User: The target is a metal-sensitive transcriptional repressor from Thermosporothrix.

Target sequence: MKEQERYEYLRRQIRKECKRIRQLLRDGVTPEHARTIRRCNQRIAQCVLQLDQCIGRDRTDDILARIYIRLGLVNVNVRSLTPSVIAEIHE

Starting minibinder: LEDAIEMYLDDLILFRRVYRKSKEAQEAIDLVEKLLKEALKSPKGEEIFKIAEKIYYEHLAVNPNQ

Backbone model:
């Protein structure tokens, strides 16, 4: 089950790095924190590329979006993600 | 200034995946990316960066500090 273990590992790593970014943003962005956040994003990007190989680009995007939304990193309250805007975009 | 710009540029790479299905978000990402890259080159970079940062937090990211 190498593929399933790799999938779970990559998803876990993405969530871990996102949590670290969230904490650093909550602590306040210093030059040191910005450099750390940048390294976290680079690790996430590498994980995303590997996930693409495992499960395909569409499923990777869904997982990535769900992680970012659940951790509060993206603007789900902005009008671009409101139910009315989402309904119009479905087409 | 450079550290923050580079941080946001790396954020945008992932936001293109996160917001893949939103044309409006992709347009915001394109604009912010353009402004951030211009801020690195311009003697008025700080002014340009503030505009990019405003758009970034209005459309794309949550600022936990508010």
């Amino acid at each position: 089950m190498k593929e399933q273990e790799r999938y779970e590992y990559l998803r876990r790593q993405i969530r871990k790095e996102c949590k670290r970014i969230r904490q650093l943003l909550r602590d306040g962005v210093t030059p040191e924190h910005a450099r750390t956040i940048r390294r976290c994003n680079q690790r996430i990007a590498q994980c995303v590329l590997q996930l693409d190989q495992c499960i395909g680009r569409d499923r990777t995007d869904d997982i990535l979006a769900r992680i970012y939304i659940r951790l509060g990193l993206v603007n789900v309250n902005v009008r671009s993600l409101t139910p009315s805007v989402i309904a119009e975009i479905h087409e | 200034l450079e550290d923050a710009i580079e941080m946001y540029l790396d954020d945008l790479i992932l936001f293109r995946r996160v917001y893949r299905k939103s044309k409006e978000a992709q347009e915001a990402i394109d604009l912010v990316e353009k402004l951030l890259k211009e801020a690195l080159k311009s003697p008025k970079g700080e002014e340009i960066f503030k505009i990019a940062e405003k758009i970034y937090y209005e459309h794309l990211a949550v600022n936990p500090n508010q």

All structures and binding outcomes here are computed, not measured.

Would D11E and V62I likely compromise the binder's hold?

Advisor: Unlikely; the hold is predicted to tighten. E11 keeps the hydrogen bond to target N41. In the binder's tail, I62 keeps its backbone bond to target L73 and rests against G72 and V74 instead of L73 and V74. The larger side chain may fit this target loop better, though either change could be responsible. This design becomes the reference.

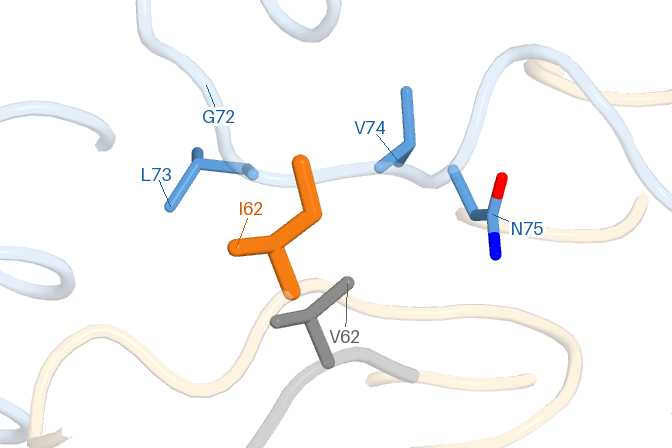
V62I beside target G72, L73, V74 and N75, with the old side chain gray, the new one orange and target residues blue. Dashes in these pictures mark polar contacts in a single prediction; the text goes by what most predictions agree on, which may be fewer bonds.

User: Tell me if L14W and I62Q compromise binding.

Advisor: Yes, predicted binding weakens, so both are dropped. On the first helix, W14 reaches target V48 and hydrogen-bonds to N41, but binder K21 loses its salt bridge to target D62. Q62 gives up target V74, a nonpolar neighbor that probably suits isoleucine better.

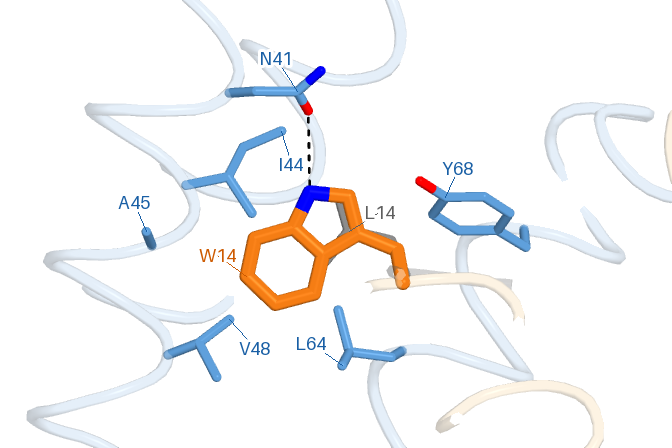
L14W among target N41, I44, A45 and V48.

User: Do D3N and L60I make a better or a worse binder?

Advisor: A worse one, by prediction, so the reference stands. Neutral N3 loses the salt bridge to target R35, while I60 keeps the backbone bond to target N75. The missing charge is a plausible cause, though it is not isolated.

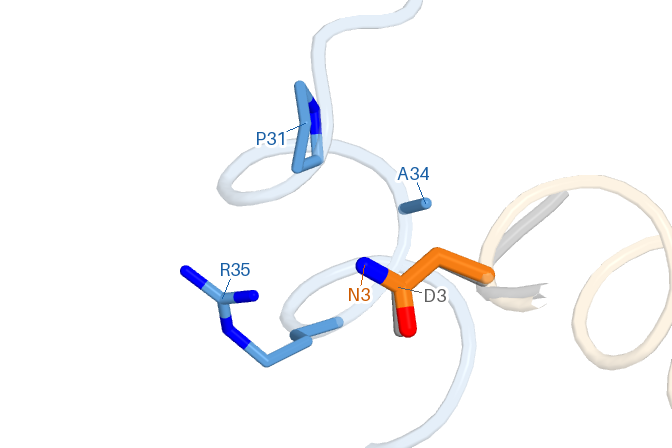
D3N near target P31, A34 and R35.

User: Would V18K and P64Y loosen the hold?

Advisor: Yes, the predicted hold is far weaker, with no reliable pose, and neither change is kept. In the reference, V18 nestles among target L64, A65, Y68 and V74, and P64 lies against target L25 and R26. Burying a lysine in that nonpolar cluster is probably costly.

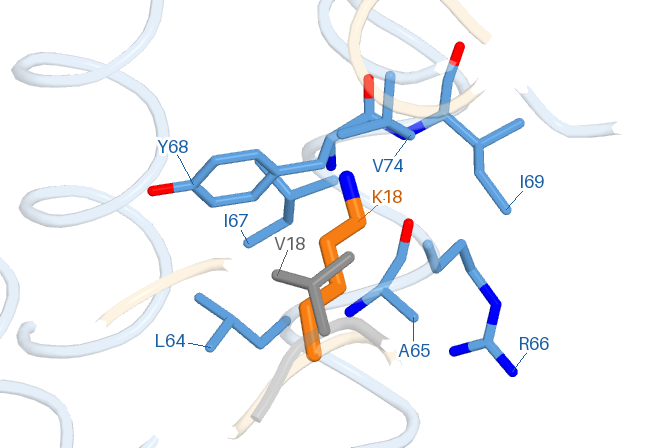
V18K overlaid on the reference pose, near target L64, A65, Y68 and V74.

User: Tell me whether D3N with A61S compromises binding.

Advisor: Yes, binding is predicted to suffer, and the reference stays. The salt bridge to target R35 disappears again. S61 gains a hydrogen bond to the backbone of target L73, but binder I62 loses its own, so the new bond may be only a trade.

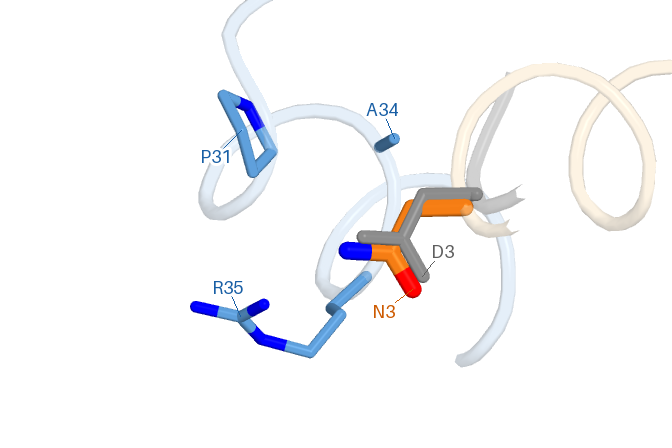
D3N beside target P31, A34 and R35.

User: Is the binder better or worse with A4P and E27K?

Advisor: Far better in the prediction, and this design becomes the reference. The contacts explain little: P4, like alanine, only grazes target A34, and position 27 has no lasting target contact either way. Binder D3 does gain contact with target P31. Proline may steady the start of the first helix, but the credit cannot be divided.

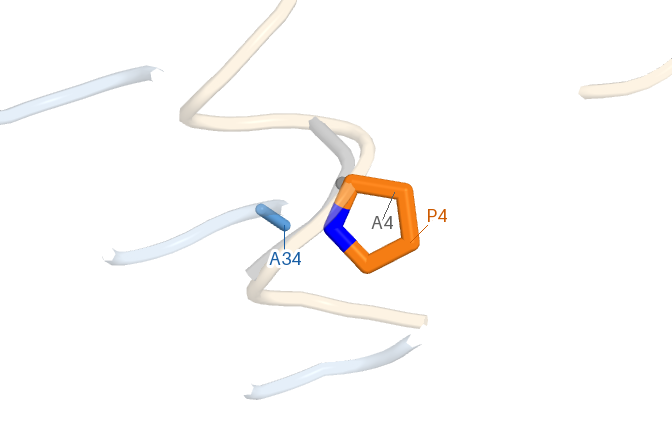
A4P near target A34.

User: Would E6K and E53V likely weaken the hold?

Advisor: Unlikely; the predicted hold stays about the same, and the reference is unchanged. K6 leans on target R38 as glutamate does, suggesting that length matters more than charge there. Position 53, on the third helix, stays off the interface.

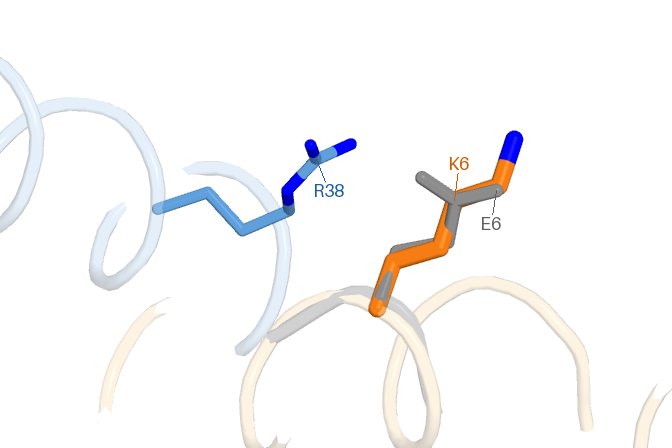
E6K beside target R38.

User: Tell me if F15Y and L60M impair binding.

Advisor: Yes, predicted binding falls sharply, so neither is kept. Y15 stays against target Y68 but loses V74 and hydrogen-bonds to the backbone of L73. Binder I62 loses its own bond to that residue and its contact with target G72, while M60 retains the backbone bond to target N75. The added hydroxyl may compete with the binder's tail.

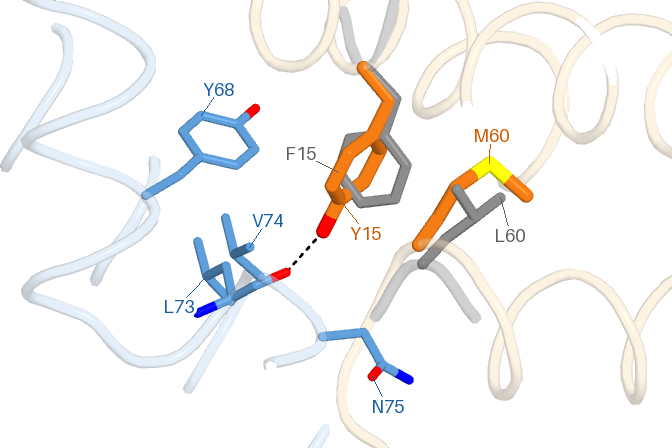
F15Y and L60M with target Y68, L73, V74 and N75.

User: Do P4A and E58D give a better or a worse binder?

Advisor: A far worse one is predicted, and both are discarded. Before and after, position 4 only brushes target A34 and position 58 target N75, so contacts do not explain it. The result fits a structural role for proline, though aspartate could also destabilize the third helix.

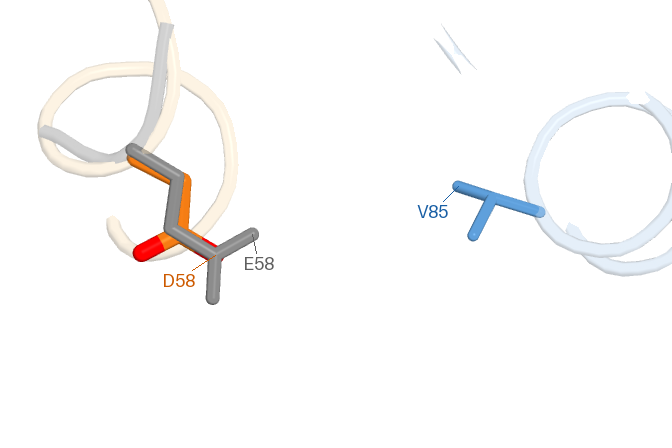
E58D with target V85.

User: Would I51F and P64G compromise the hold?

Advisor: Yes, a weaker hold is expected, so the reference remains. G64 loses proline's snug contact with target L25 and R26 and may make the tail floppier. Neither residue at binder position 51 steadily touches the target.

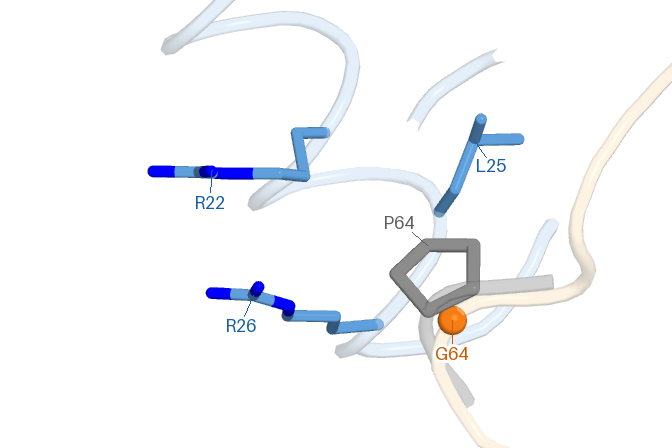
P64G near target R22, L25 and R26.

User: Tell me if E11P and R17G compromise binding.

Advisor: Yes, severely in the prediction, which finds no dependable pose; both are dropped. They remove the side chains that hydrogen-bond to target N41 and form salt bridges with target D52 and D61. Proline and glycine could also disrupt the first helix at these positions.

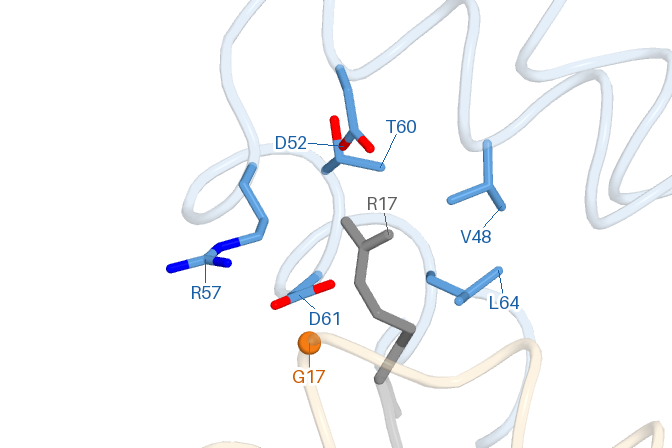
R17G overlaid on the reference pose, near target D52, R57 and D61.

User: Is the binder better or worse with H59Y and I62A?

Advisor: Worse, as modelled, so the reference holds. Y59 lies against target R79, L81 and V85 but lacks histidine's hydrogen bond to the R79 backbone. A62 keeps the backbone bond to target L73 yet no longer reaches G72. Either loss could matter.

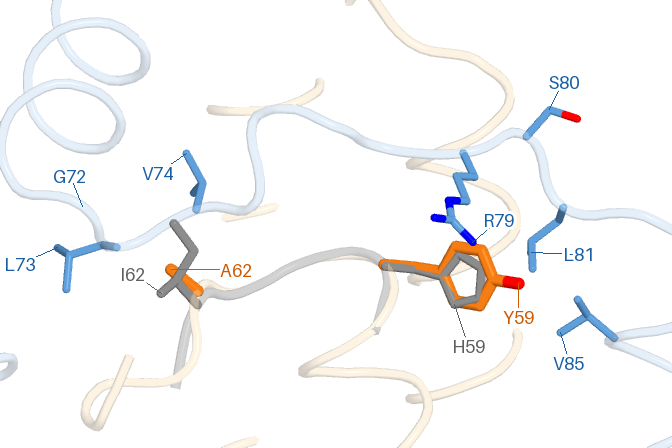
I62A and H59Y with target G72, L73, V74, R79, L81 and V85.

User: Would E6D and M7W likely loosen the hold?

Advisor: Yes, the predicted loss is large, and neither is retained. The shorter D6 hardly reaches target R38. W7 keeps target A34 and I37 but trades V29 for L25 and R38, and binder D3 loses target P31 and R35. The bulky ring may displace the start of the helix.

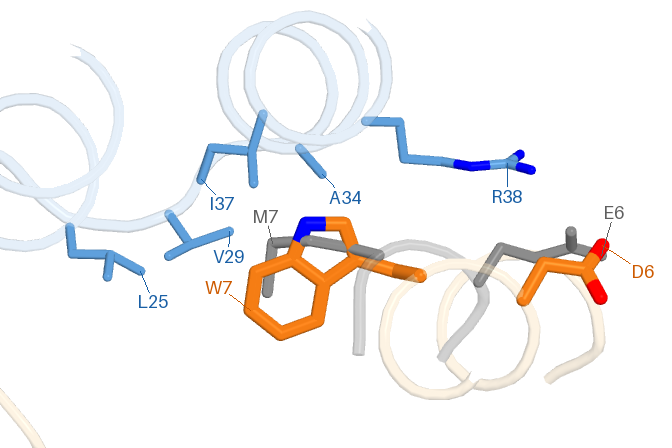
M7W and E6D with target L25, V29, A34, I37 and R38.

User: Tell me whether L14D and R20W harm binding.

Advisor: Yes, predicted binding is far worse, without a trustworthy pose, so both are dropped. D14 would put a charge where leucine meets target I44 and A45, and W20 cannot form arginine's salt bridges with target D58 and D61. Either mismatch might suffice.

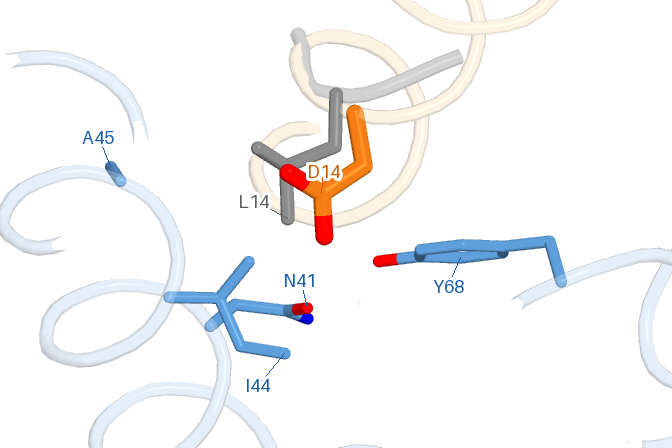
L14D overlaid on the reference pose, near target N41, I44, A45 and Y68.

User: Do E11G and I55M make the binder better or worse?

Advisor: Neither; it is predicted to stay comparable, and the reference is kept. G11 loses the hydrogen bond to target N41, and M55 loses isoleucine's contact with target I89, which suggests that neither interaction is essential.

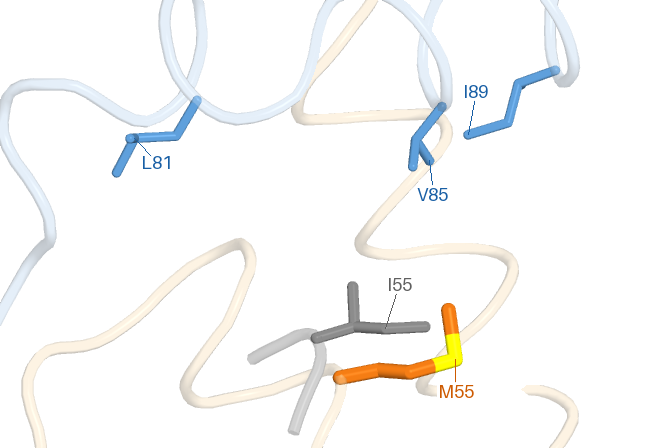
I55M near target L81, V85 and I89.

User: Would L35F and L60S compromise the hold?

Advisor: Yes, a much weaker hold is predicted, so neither carries forward. On the second helix, F35 largely loses target I89. S60 loses the backbone bond to target N75, and binder I62 the one to target L73. Leucine at 60 may help align the tail with that loop.

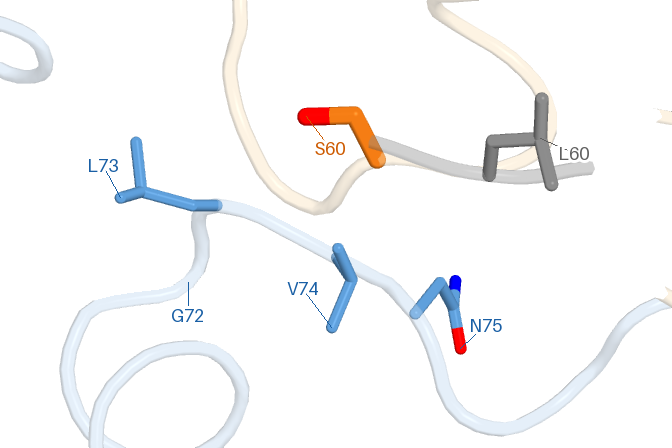
L60S with target G72, L73, V74 and N75, the old binder overlaid on the new pose.

User: Tell me if E6N and R17Q compromise binding.

Advisor: Yes, computed binding drops steeply, and the reference stands. N6 loses contact with target R38, and Q17 loses the salt bridges to target D52 and D61. That acidic patch probably needs a positive partner, though both changes may contribute.

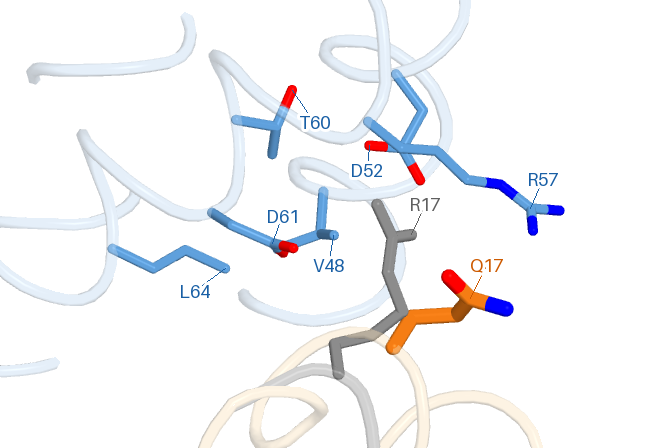
R17Q among target V48, D52, R57, D61 and L64.

User: Do P4H and E58R yield a better or a worse binder?

Advisor: A far worse one by prediction, so both are discarded. H4 gains contact with target V29 and P31, including a hydrogen bond to the V29 backbone, and the backbone of R58 bonds to target N75. These gains do not explain the decline; losing proline's rigidity might.

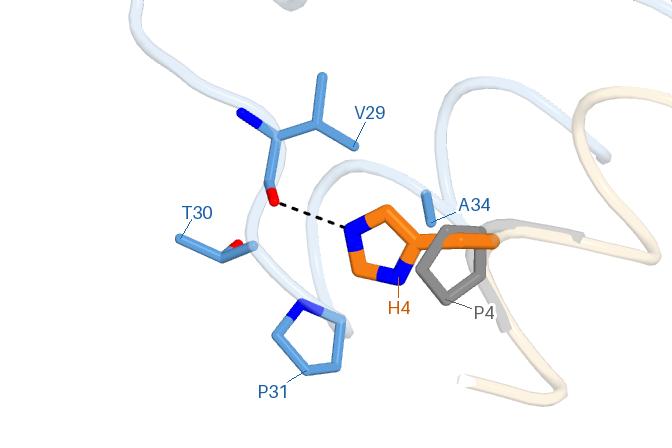
P4H near target V29, T30, P31 and A34.

User: Would P4E and H59Y likely weaken the hold?

Advisor: Yes, it is expected to weaken, and neither is adopted. E4 gains contact with target V29, while Y59 again forfeits the hydrogen bond to the backbone of target R79. That loss, the missing proline or both could be responsible.

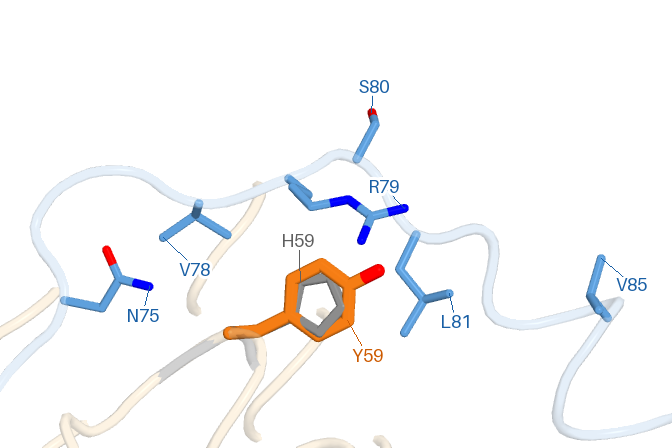
H59Y near target R79, S80, L81 and V85.

User: Which design is best overall?

Advisor: The one carrying A4P, D11E, E27K and V62I, which is predicted to bind far better than the start.

Its sequence: LEDPIEMYLDELILFRRVYRKSKEAQKAIDLVEKLLKEALKSPKGEEIFKIAEKIYYEHLAINPNQ

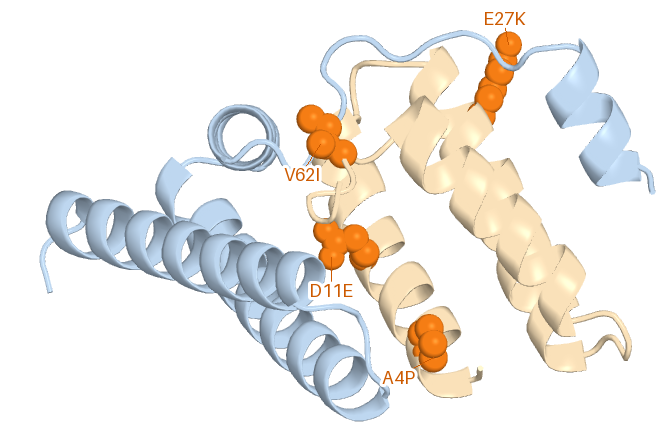
The final complex, with the target pale blue, the binder pale orange and side chains that differ from the start as orange spheres.

User: What does this target want from a binder?

Advisor: The predictions favor a first helix that matches the target's chemistry along its length. Acidic D3 and D10 pair with target R35 and R38, and a long side chain at binder position 6 leans on that same R38. Hydrophobic M7, L14, F15, V18 and Y19 cover the surface around target I37, I44, Y68 and V74. Basic R17, R20 and K21 meet target D52, D58, D61 and D62.

Near the binder's tail, they favor H59 bonding to the backbone of target R79, aliphatic L60 and I62 making backbone bonds to target N75 and L73, and P64 resting on target L25 and R26. Proline also appears preferred at binder position 4, despite little contact.

Since the changes come in pairs, lessons about single positions are inferences. Still, the predictions argue against neutralizing D3 or R17, putting charge at 14 or 18, placing tryptophan at 7 or 14, adding a hydroxyl at 15, or setting proline in the middle of the first helix.